The starting design is an 89-residue helical minibinder that lays its third and fourth helices against an acidic, loop-rich surface of NuiA, the sugar nuclease inhibitor from Cylindrospermopsis.

Starting binder: SEEERREKRQSVLREAARLVPGGNREVGERVRAIAESGVLLLSHREILVEAYRILRRARDEYAGNPEVSRRYRATVYNLDLRLREVSAQ

Target: MLFGVMVNQWQAINKMSKSLTDLLKQTTEGLFMPSESEYPFNVVCWEFFNLNETTIQQKTGIIGNVRTVTIDDFFQGVTKQEDWYEEEERNLAKRFEGLVLVLKNNLAEAKVYEIGDKEVHAYILGTKDDEIIGISTVVIRT

Co-folded model of the target and the binder:
């Protein structure tokens, strides 16, 4: 009984993490983050690490100061509907809105960690079951 | 005043000219023509919306050429930002 409970908990934790990474892959399939040059999203899953600036610099290998912004601020430009938008832009905004909900509903303390000035490497990360999970992209800011 | 209208025309034309990717004279002429004809009938914002629509169509027309399409995507992105600024005033 006790051994079976521990194994089930371990299996449930692994299943949830894999299911979330699959959900993020599906949610971001064919989606590109708009900037002066558009980039796709990549799924991130880092096990057994505290989420902080040092961990991000170590795991990414990117040298530079790490800034944090909220998920809402990062995605504000792509989730807002504008009156000059047509069907394509409106559908894209809805798709980004869905991505924001997936991130917020599945991750604890999710934030965006930005590294770089012109070529900004953005890591949208939070925690689930003692793992760091999220997505990354690149935005060009000039 | 007539000077104010002239200055508005020049400002809109300069802004529209900056938005067209270099080397595409035909698209540049289309955007310029809309800006010139629209200054008498349209607000600054409405001219930028028409430029947005022209450039967006150019982006889509060149979707099969990634290098050209990328330049139009960047231009459309920057025009969207500009429209947000103008619309917030």
């Amino acid at each position: 009984m006790l051994f079976g409970v521990m194994v089930n908990q371990w299996q449930a934790i692994n299943k949830m993490s894999k299911s979330l990474t699959d959900l993020l892959k599906q949610t971001t399939e064919g989606l590109f983050m708009p900037s002066e040059s558009e980039y796709p999203f990549n799924v991130v899953c880092w096990e057994f690490f505290n989420l902080n600036e040092t961990t991000i610099q170590q795991k990414t290998g990117i040298i530079g100061n790490v800034r944090t912004v909220t998920i809402d601020d990062f995605f504000q430009g792509v989730t807002k509907q504008e009156d000059w938008y047509e069907e394509e832009e409106r559908n894209l905004a809805k798709r980004f809105e869905g991505l924001v909900l997936v991130l917020k509903n599945n991750l604890a303390e999710a934030k965006v960690y930005e590294i770089g000035d012109k070529e900004v490497h953005a890591y949208i990360l939070g925690t689930k079951d003692d793992e760091i999970i999220g997505i990354s992209t690149v935005v060009i800011r000039t | 005043s007539e000077e104010e209208r002239r200055e508005k025309r020049q400002s809109v034309l300069r802004e529209a000219a900056r938005l067209v990717p270099g080397g595409n004279r035909e698209v540049g002429e289309r955007v310029r023509a809309i800006a010139e004809s629209g200054v008498l009938l349209l607000s600054h914002r409405e001219i930028l919306v028409e430029a947005y629509r022209i450039l967006r169509r150019a982006r889509d027309e060149y979707a099969g050429n990634p290098e050209v399409s990328r330049r139009y995507r960047a231009t459309v992105y920057n025009l969207d930002l500009r429209l947000r600024e103008v619309s917030a005033q």

Binder Val49, Tyr52, Leu83 and Arg84 gather around target Trp84, while arginines on helix 3 pair with target Asp83, Glu86, Glu88 and Glu89. Helix 4 also reaches a second target loop, from Pro34 to Glu38. All structures and outcomes here are model predictions, not experimental results. Each trial alters the best design so far, called the parent, and its changes are carried forward only if they improve on it.

Trial 1 makes p.Ser69Tyr on helix 4, where the serine has no steady contact with the target. The variant is predicted to bind much more weakly. It cannot be placed reliably on NuiA, so there are no contacts to explain the loss.

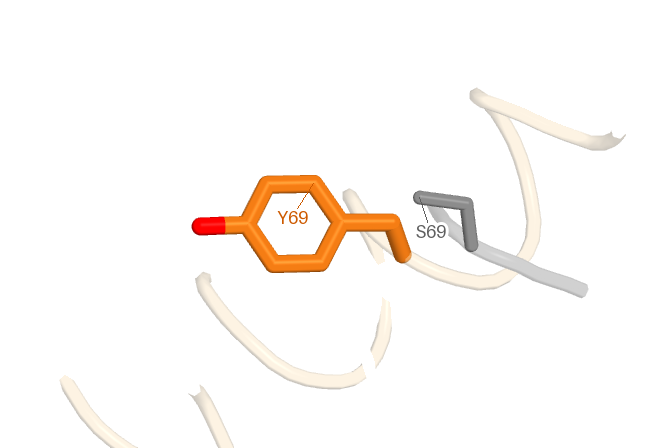
Binder p.Ser69Tyr, with the old side chain gray and the new one orange; target residues, blue in close-ups, are too distant to be drawn here. The close-ups each come from a single predicted structure, whose polar contacts are dashed; the description keeps to bonds found in a majority of the models.

Trial 2 combines p.Arg45Asn and p.Tyr52Met on helix 3. The arginine forms a salt bridge with target Asp83, and the tyrosine lies against target Trp84 and hydrogen-bonds to Glu89. Together the changes are predicted to impair binding severely, and no dependable pose emerges. Methionine lacks both the ring and the hydroxyl, which may matter, but neither change is isolated.

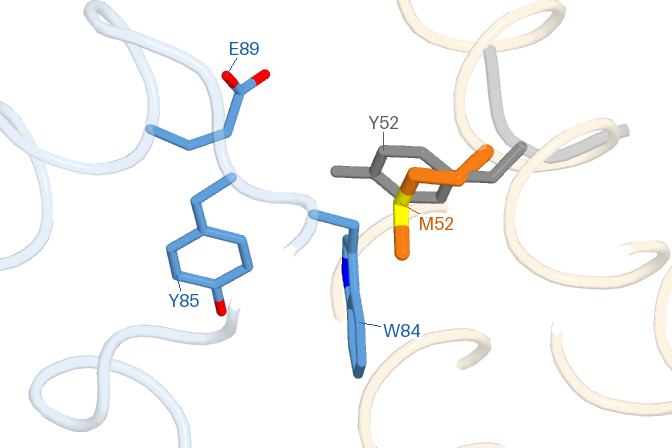
Binder p.Tyr52Met beside target Trp84, Tyr85 and Glu89.

Trial 3 pairs p.Arg14Glu, at a helix 1 position without lasting target contact, with p.Tyr77Trp on helix 4, where the tyrosine rests on target Pro34, Ser35 and Glu36. Predicted binding is about the same. Tryptophan covers the same stretch, suggesting that either aromatic ring suits this loop. Elsewhere, binder Arg56 loses its salt bridge to target Glu88.

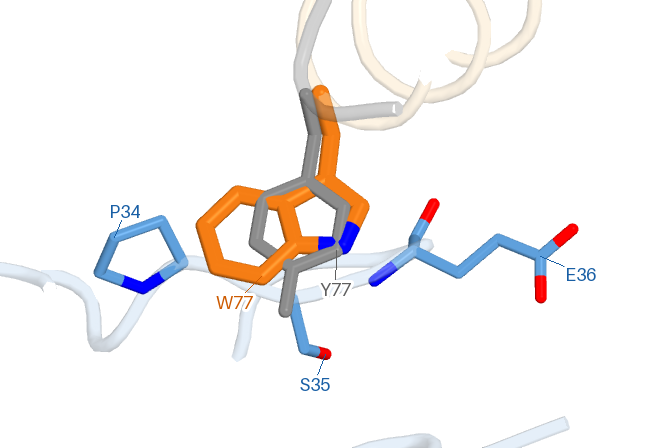
Binder p.Tyr77Trp with target Pro34, Ser35 and Glu36.

Trial 4 brings p.Arg73Ile and p.Arg82Ile to helix 4. Arg73 packs against target Glu38 and pairs with its charge, while Arg82 has no regular target partner. This variant is predicted to bind much more tightly and becomes the parent. Ile73 sits against target Ser37 and Glu38, and Ile82 stays out of contact. Binder Lys8 gains a salt bridge to target Glu36 and a hydrogen bond to the backbone of target Thr142, and binder Arg53 gains one to the backbone of target Trp84. A compact hydrophobic side chain at 73 may let the binder seat better, although the credit belongs to the pair.

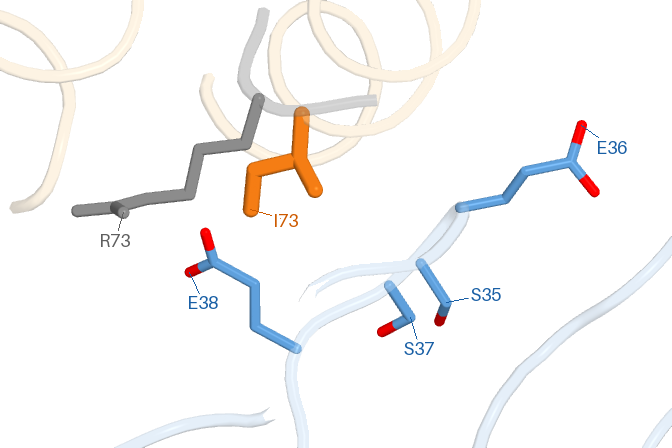
Binder p.Arg73Ile alongside target Ser35, Glu36, Ser37 and Glu38.

Trial 5 makes p.Ala74Tyr and p.Arg84Tyr, both on helix 4. The alanine touches target Glu36. The arginine lies against target Gly77 and Trp84, bridges to Glu82, and hydrogen-bonds to Tyr85 and the Gly77 backbone. The prediction is essentially unchanged. Tyr74 still meets target Glu36, whereas Tyr84 only grazes target Glu82 and Trp84. A new salt bridge from binder Asp80 to target Lys80 may offset the lost contacts.

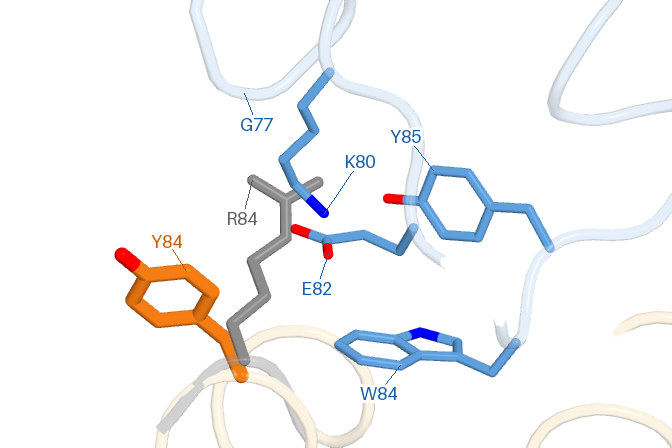
Binder p.Arg84Tyr among target Gly77, Lys80, Glu82, Trp84 and Tyr85.

In trial 6, p.Arg45Gln replaces the arginine that pairs with target Asp83. Binding is predicted to be greatly impaired, and the variant has no reliable placement. The missing salt bridge is a tempting explanation, but without a trustworthy pose the cause remains open.

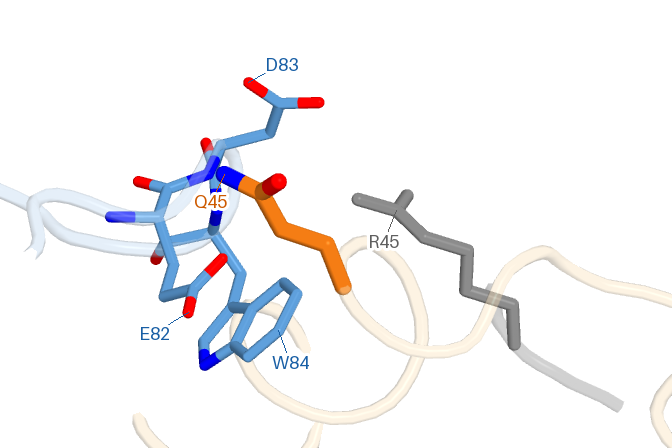
Binder p.Arg45Gln, laid onto the parent's pose, near target Glu82, Asp83 and Trp84.

Trial 7 joins p.Arg84Ser with p.Ser87Ile on helix 4. Arg84 contacts target Gly77, Glu82, Trp84 and Tyr85, while Ser87 just brushes that tryptophan. The variant is predicted to bind about as well as the parent. Ser84 hydrogen-bonds to target Lys80, and Ile87 settles against target Trp84. Binder Asp80 gains a salt bridge to target Lys80, and binder Arg45 loses its bridge to target Asp83. Gains and losses may roughly cancel.

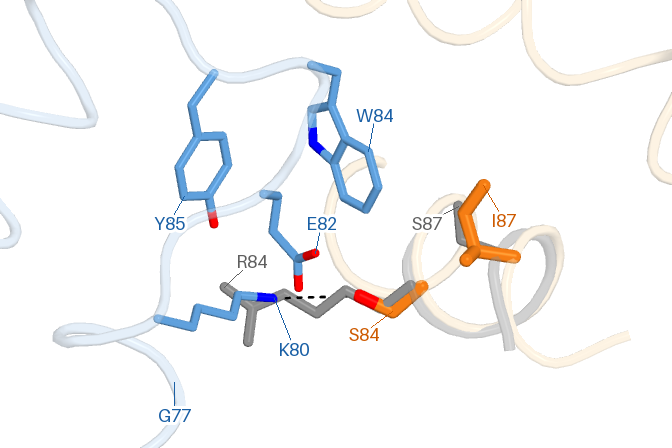
Binder p.Arg84Ser and p.Ser87Ile with target Gly77, Lys80, Glu82, Trp84 and Tyr85.

Trial 8 makes p.Asp80Ala on helix 4, where the aspartate hydrogen-bonds to target Trp84 and Tyr85 and leans on the latter. The change is predicted to impair binding sharply. Alanine touches target Trp84, but its methyl group cannot accept hydrogen bonds. Binder Arg57 also loses a salt bridge to target Glu86, and binder Arg84 no longer packs against target Trp84. The carboxylate probably holds this loop in register with the surrounding binder residues.

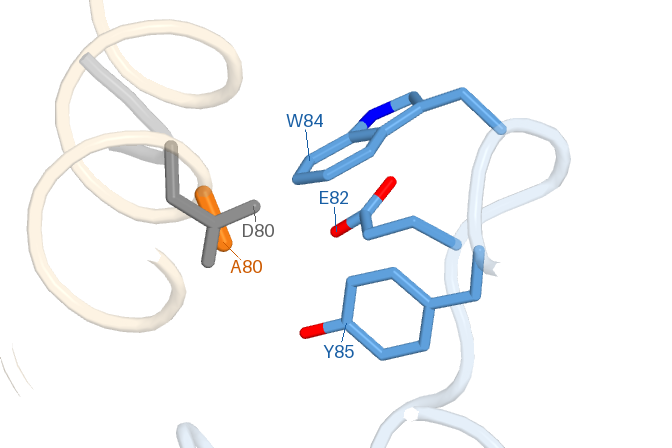
Binder p.Asp80Ala facing target Glu82, Trp84 and Tyr85.

Trial 9 applies p.Asp60Gln to a helix 3 aspartate that sits near the like charge of target Glu88. Predicted binding holds steady. The neutral glutamine makes only glancing contact with that glutamate, so the repulsion it removes probably costs little.

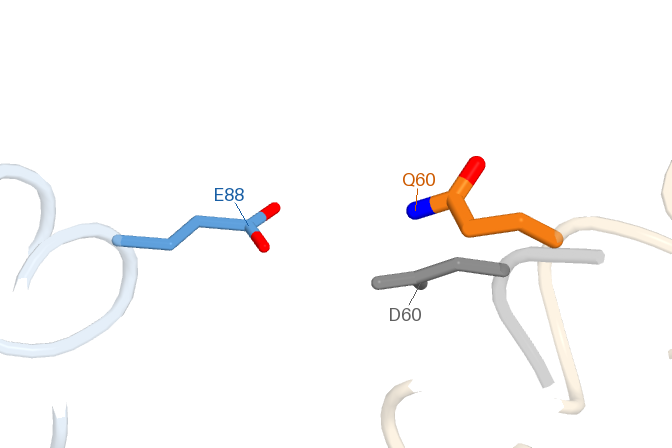
Binder p.Asp60Gln near target Glu88.

Trial 10 makes p.Arg45Glu, reversing the charge of the residue paired with target Asp83. No appreciable change in binding is predicted. Glu45 scarcely reaches target Trp84, and binder Ser87 now packs against that ring. The salt bridge therefore appears dispensable, and the contacts do not explain why glutamate is tolerated when glutamine is not.

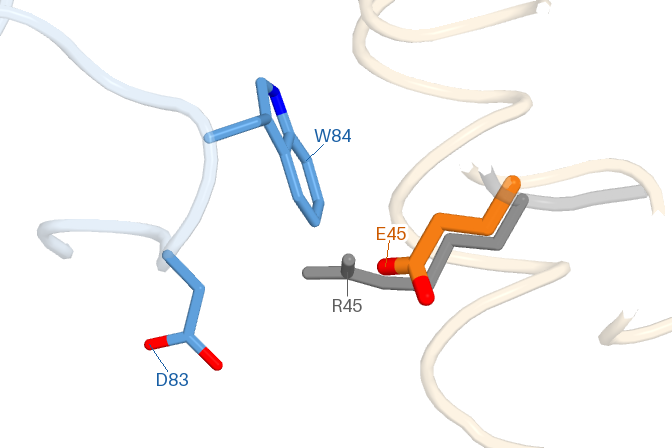
Binder p.Arg45Glu with target Asp83 and Trp84.

Trial 11 combines p.Arg53Ala and p.Arg84Tyr. Arg53, on helix 3, hydrogen-bonds to the backbone of target Trp84 and both packs and pairs with Glu86. Arg84 contacts target Gly77, Glu82, Trp84 and Tyr85. The variant is predicted to bind much like the parent. Ala53 falls out of contact, and Tyr84 lies on target Lys80 and Trp84. Neighbours may compensate, since binder Arg56 packs against target Glu86, binder Asp80 pairs with target Lys80, and binder Ser87 meets target Trp84.

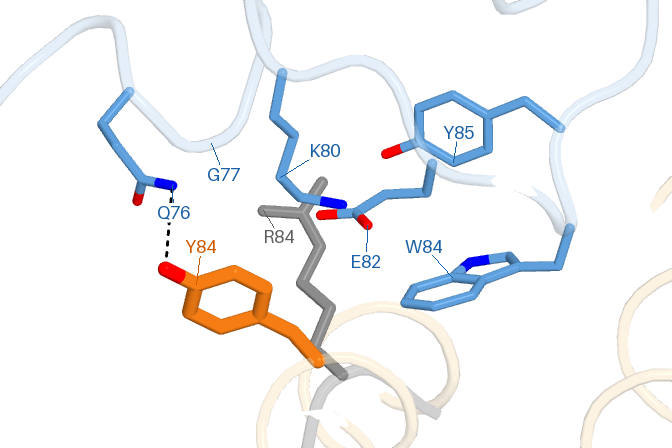
Binder p.Arg84Tyr among target Gln76, Gly77, Lys80, Glu82, Trp84 and Tyr85.

Trial 12 makes p.Ser69Tyr in the current parent, where the serine still lacks a steady target contact. The variant is predicted to bind more tightly and takes over as parent. Tyr69 lies against target Glu38 and hydrogen-bonds to it. Binder Tyr52 and Arg53 gain packing against target Tyr85 and Trp84, respectively. Binder Asp60 is no longer close to target Glu88, and binder Arg56 loses its bridge to target Glu86. Only the two isoleucines distinguish this variant from that of trial 1, so perhaps replacing binder Arg73 leaves target Glu38 available to the tyrosine. The effect of a change can depend on its neighbours.

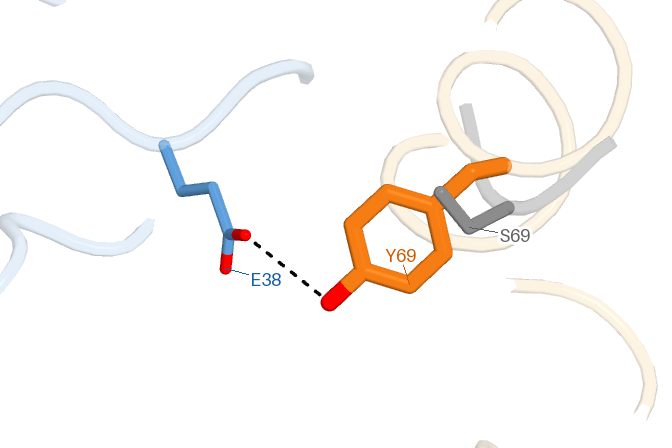
Binder p.Ser69Tyr beside target Glu38.

Trial 13 introduces p.Lys8Arg on helix 1, where the lysine pairs with target Glu36 and hydrogen-bonds to the Thr142 backbone. Predicted binding stays level. Arginine keeps only a faint contact with target Thr142, which suggests that the lysine's specific bonds contribute little.

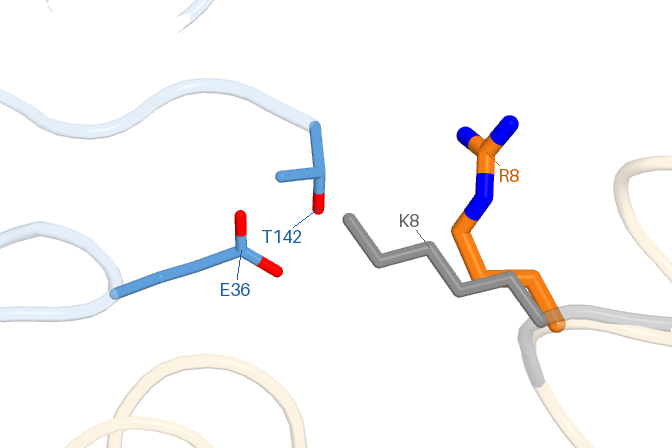
Binder p.Lys8Arg with target Glu36 and Thr142.

In trial 14, p.Arg70Pro replaces a helix 4 arginine that only skims target Glu36. The change is predicted to be roughly neutral, and the proline has no lasting target contact. Proline often disrupts helices, but may be tolerated here because it lies near the start of one.

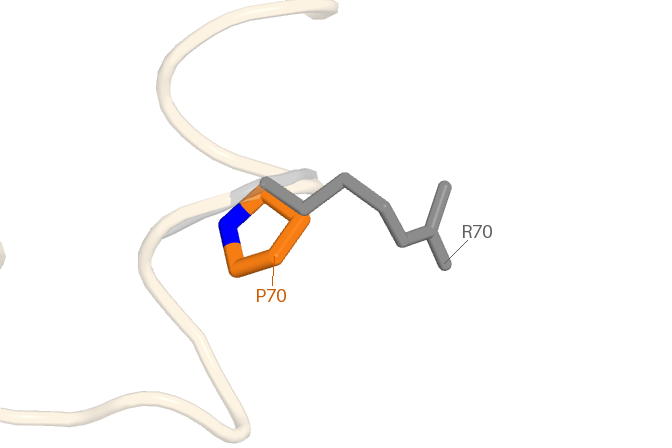
Binder p.Arg70Pro, with no target residue near enough to draw.

Trial 15 makes p.Arg53Lys. In this parent, the arginine packs against target Trp84 and Glu86 and hydrogen-bonds to the Trp84 backbone. The variant is predicted to bind about equally well. Lysine keeps the packing without the hydrogen bond, so that bond seems unnecessary.

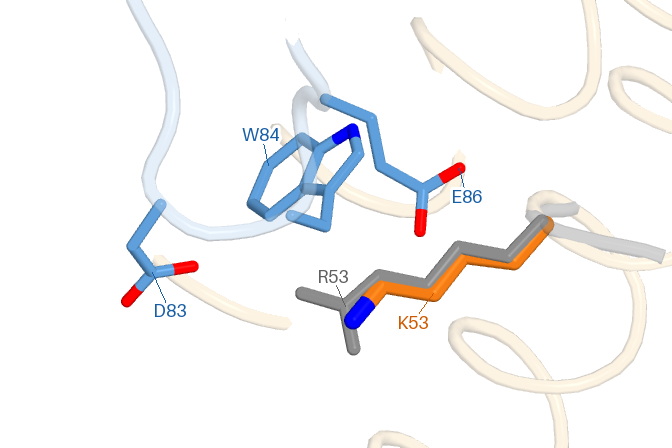
Binder p.Arg53Lys near target Asp83, Trp84 and Glu86.

Trial 16 couples p.Arg53Leu, at the same arginine over target Trp84 and Glu86, with p.Asn78Arg on helix 4, where the asparagine touches and hydrogen-bonds to target Glu36. The pair is predicted to impair binding. Leu53 retains only target Glu86, while Arg78 packs and forms a salt bridge with target Glu36. Among other shifts, binder Tyr52, Arg56 and Tyr69 lose packing against target Tyr85, Glu89 and Glu38, respectively, although Arg56 regains its bridge to target Glu86. Lost packing may outweigh the added charge pairs, but neither change can be blamed alone.

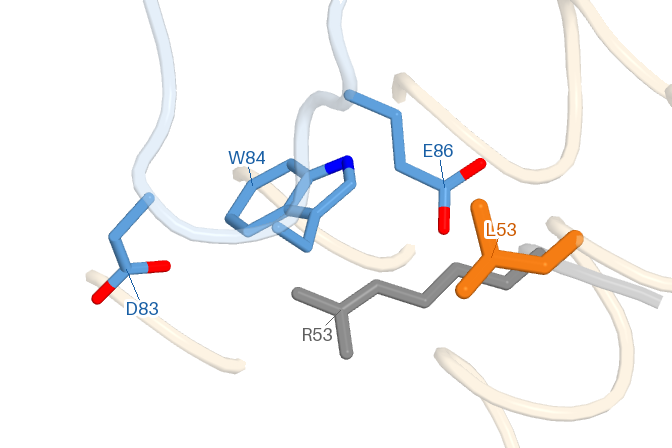
Binder p.Arg53Leu near target Asp83, Trp84 and Glu86.

Trial 17 makes p.Lys8Arg and p.Tyr69His. The lysine bonds to target Glu36 and Thr142, and the tyrosine rests on and hydrogen-bonds to target Glu38. This variant is predicted to bind more weakly. Neither new residue holds a target contact, and binder Asp60 again approaches target Glu88. Since p.Lys8Arg alone is neutral in this parent, the histidine is the likelier cause, perhaps because it lacks tyrosine's reach.

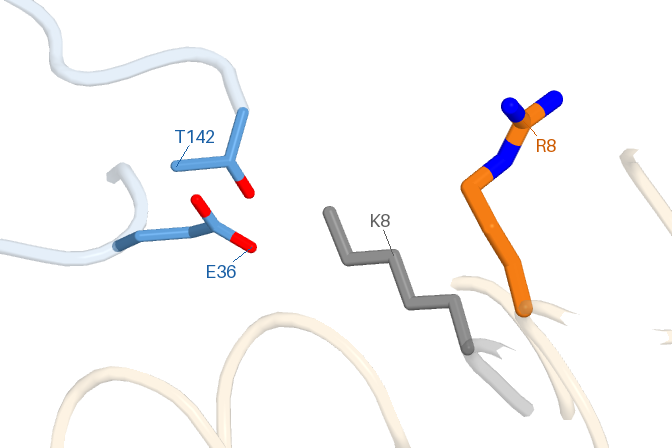
Binder p.Lys8Arg shown with target Glu36 and Thr142.

Trial 18 applies p.Ser87Ala to a serine that lies against target Trp84. Predicted binding is much the same. Alanine preserves the contact, so the hydroxyl appears to add little.

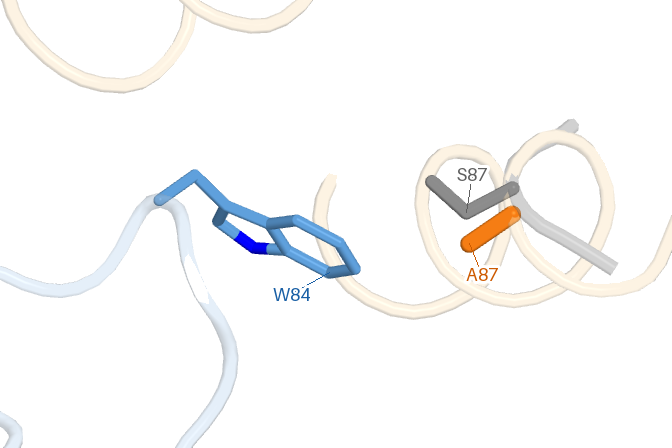
Binder p.Ser87Ala beside target Trp84.

Trial 19 combines p.Tyr52Asp and p.Tyr77Arg. Tyr52 packs against target Trp84, Tyr85 and Glu89 and hydrogen-bonds to that glutamate, while Tyr77 covers target Pro34, Ser35 and Glu36. The variant is predicted to bind far more weakly, and its position on the target is uncertain. Removing both rings and placing an acid near target Glu89 are plausible causes, though their effects cannot be separated.

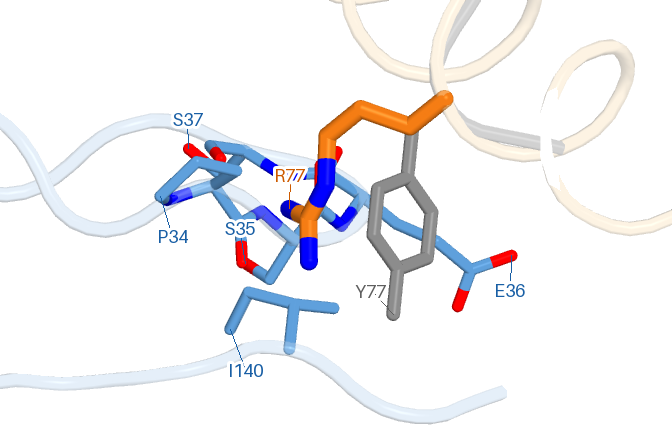
Binder p.Tyr77Arg, laid onto the parent's pose, with target Pro34, Ser35, Glu36, Ser37 and Ile140.

The best design overall is that of trial 12, carrying p.Ser69Tyr, p.Arg73Ile and p.Arg82Ile. It is predicted to bind much more tightly than the start, with a confidently modelled interface.

Final binder: SEEERREKRQSVLREAARLVPGGNREVGERVRAIAESGVLLLSHREILVEAYRILRRARDEYAGNPEVYRRYIATVYNLDLILREVSAQ

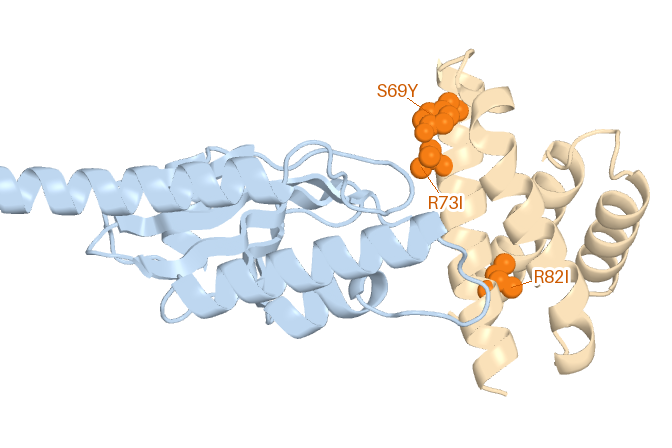
The whole final complex, with the target pale blue, the binder pale orange and the side chains that differ from the start as orange spheres.

The predictions favor a binder that fits closely against both target loops. At target Trp84 and Tyr85, the clearest requirement is the hydrogen-bonding carboxylate of binder Asp80, accompanied by packing from binder Val49, Tyr52 and Leu83. Along target Pro34 to Glu38, they favor an aromatic ring at binder position 77, isoleucine at 73 (tested only together with isoleucine at 82) and, in that background, tyrosine at 69.

Binder Arg56, Arg57 and Arg59 complement target Glu86, Glu88 and Glu89, though no trial tests them directly. Binder positions 8, 53, 60, 70, 84 and 87 each accept some substitution, while position 45 responds inconsistently. The predictions argue against alanine at binder position 80, glutamine at 45, histidine at 69, and leucine at 53 combined with arginine at 78. They also counsel keeping binder Tyr52, since both paired changes that remove it fare badly. Even on this acidic target, they favor preserving close packing and well-placed hydrogen bonds over simply adding positive charge.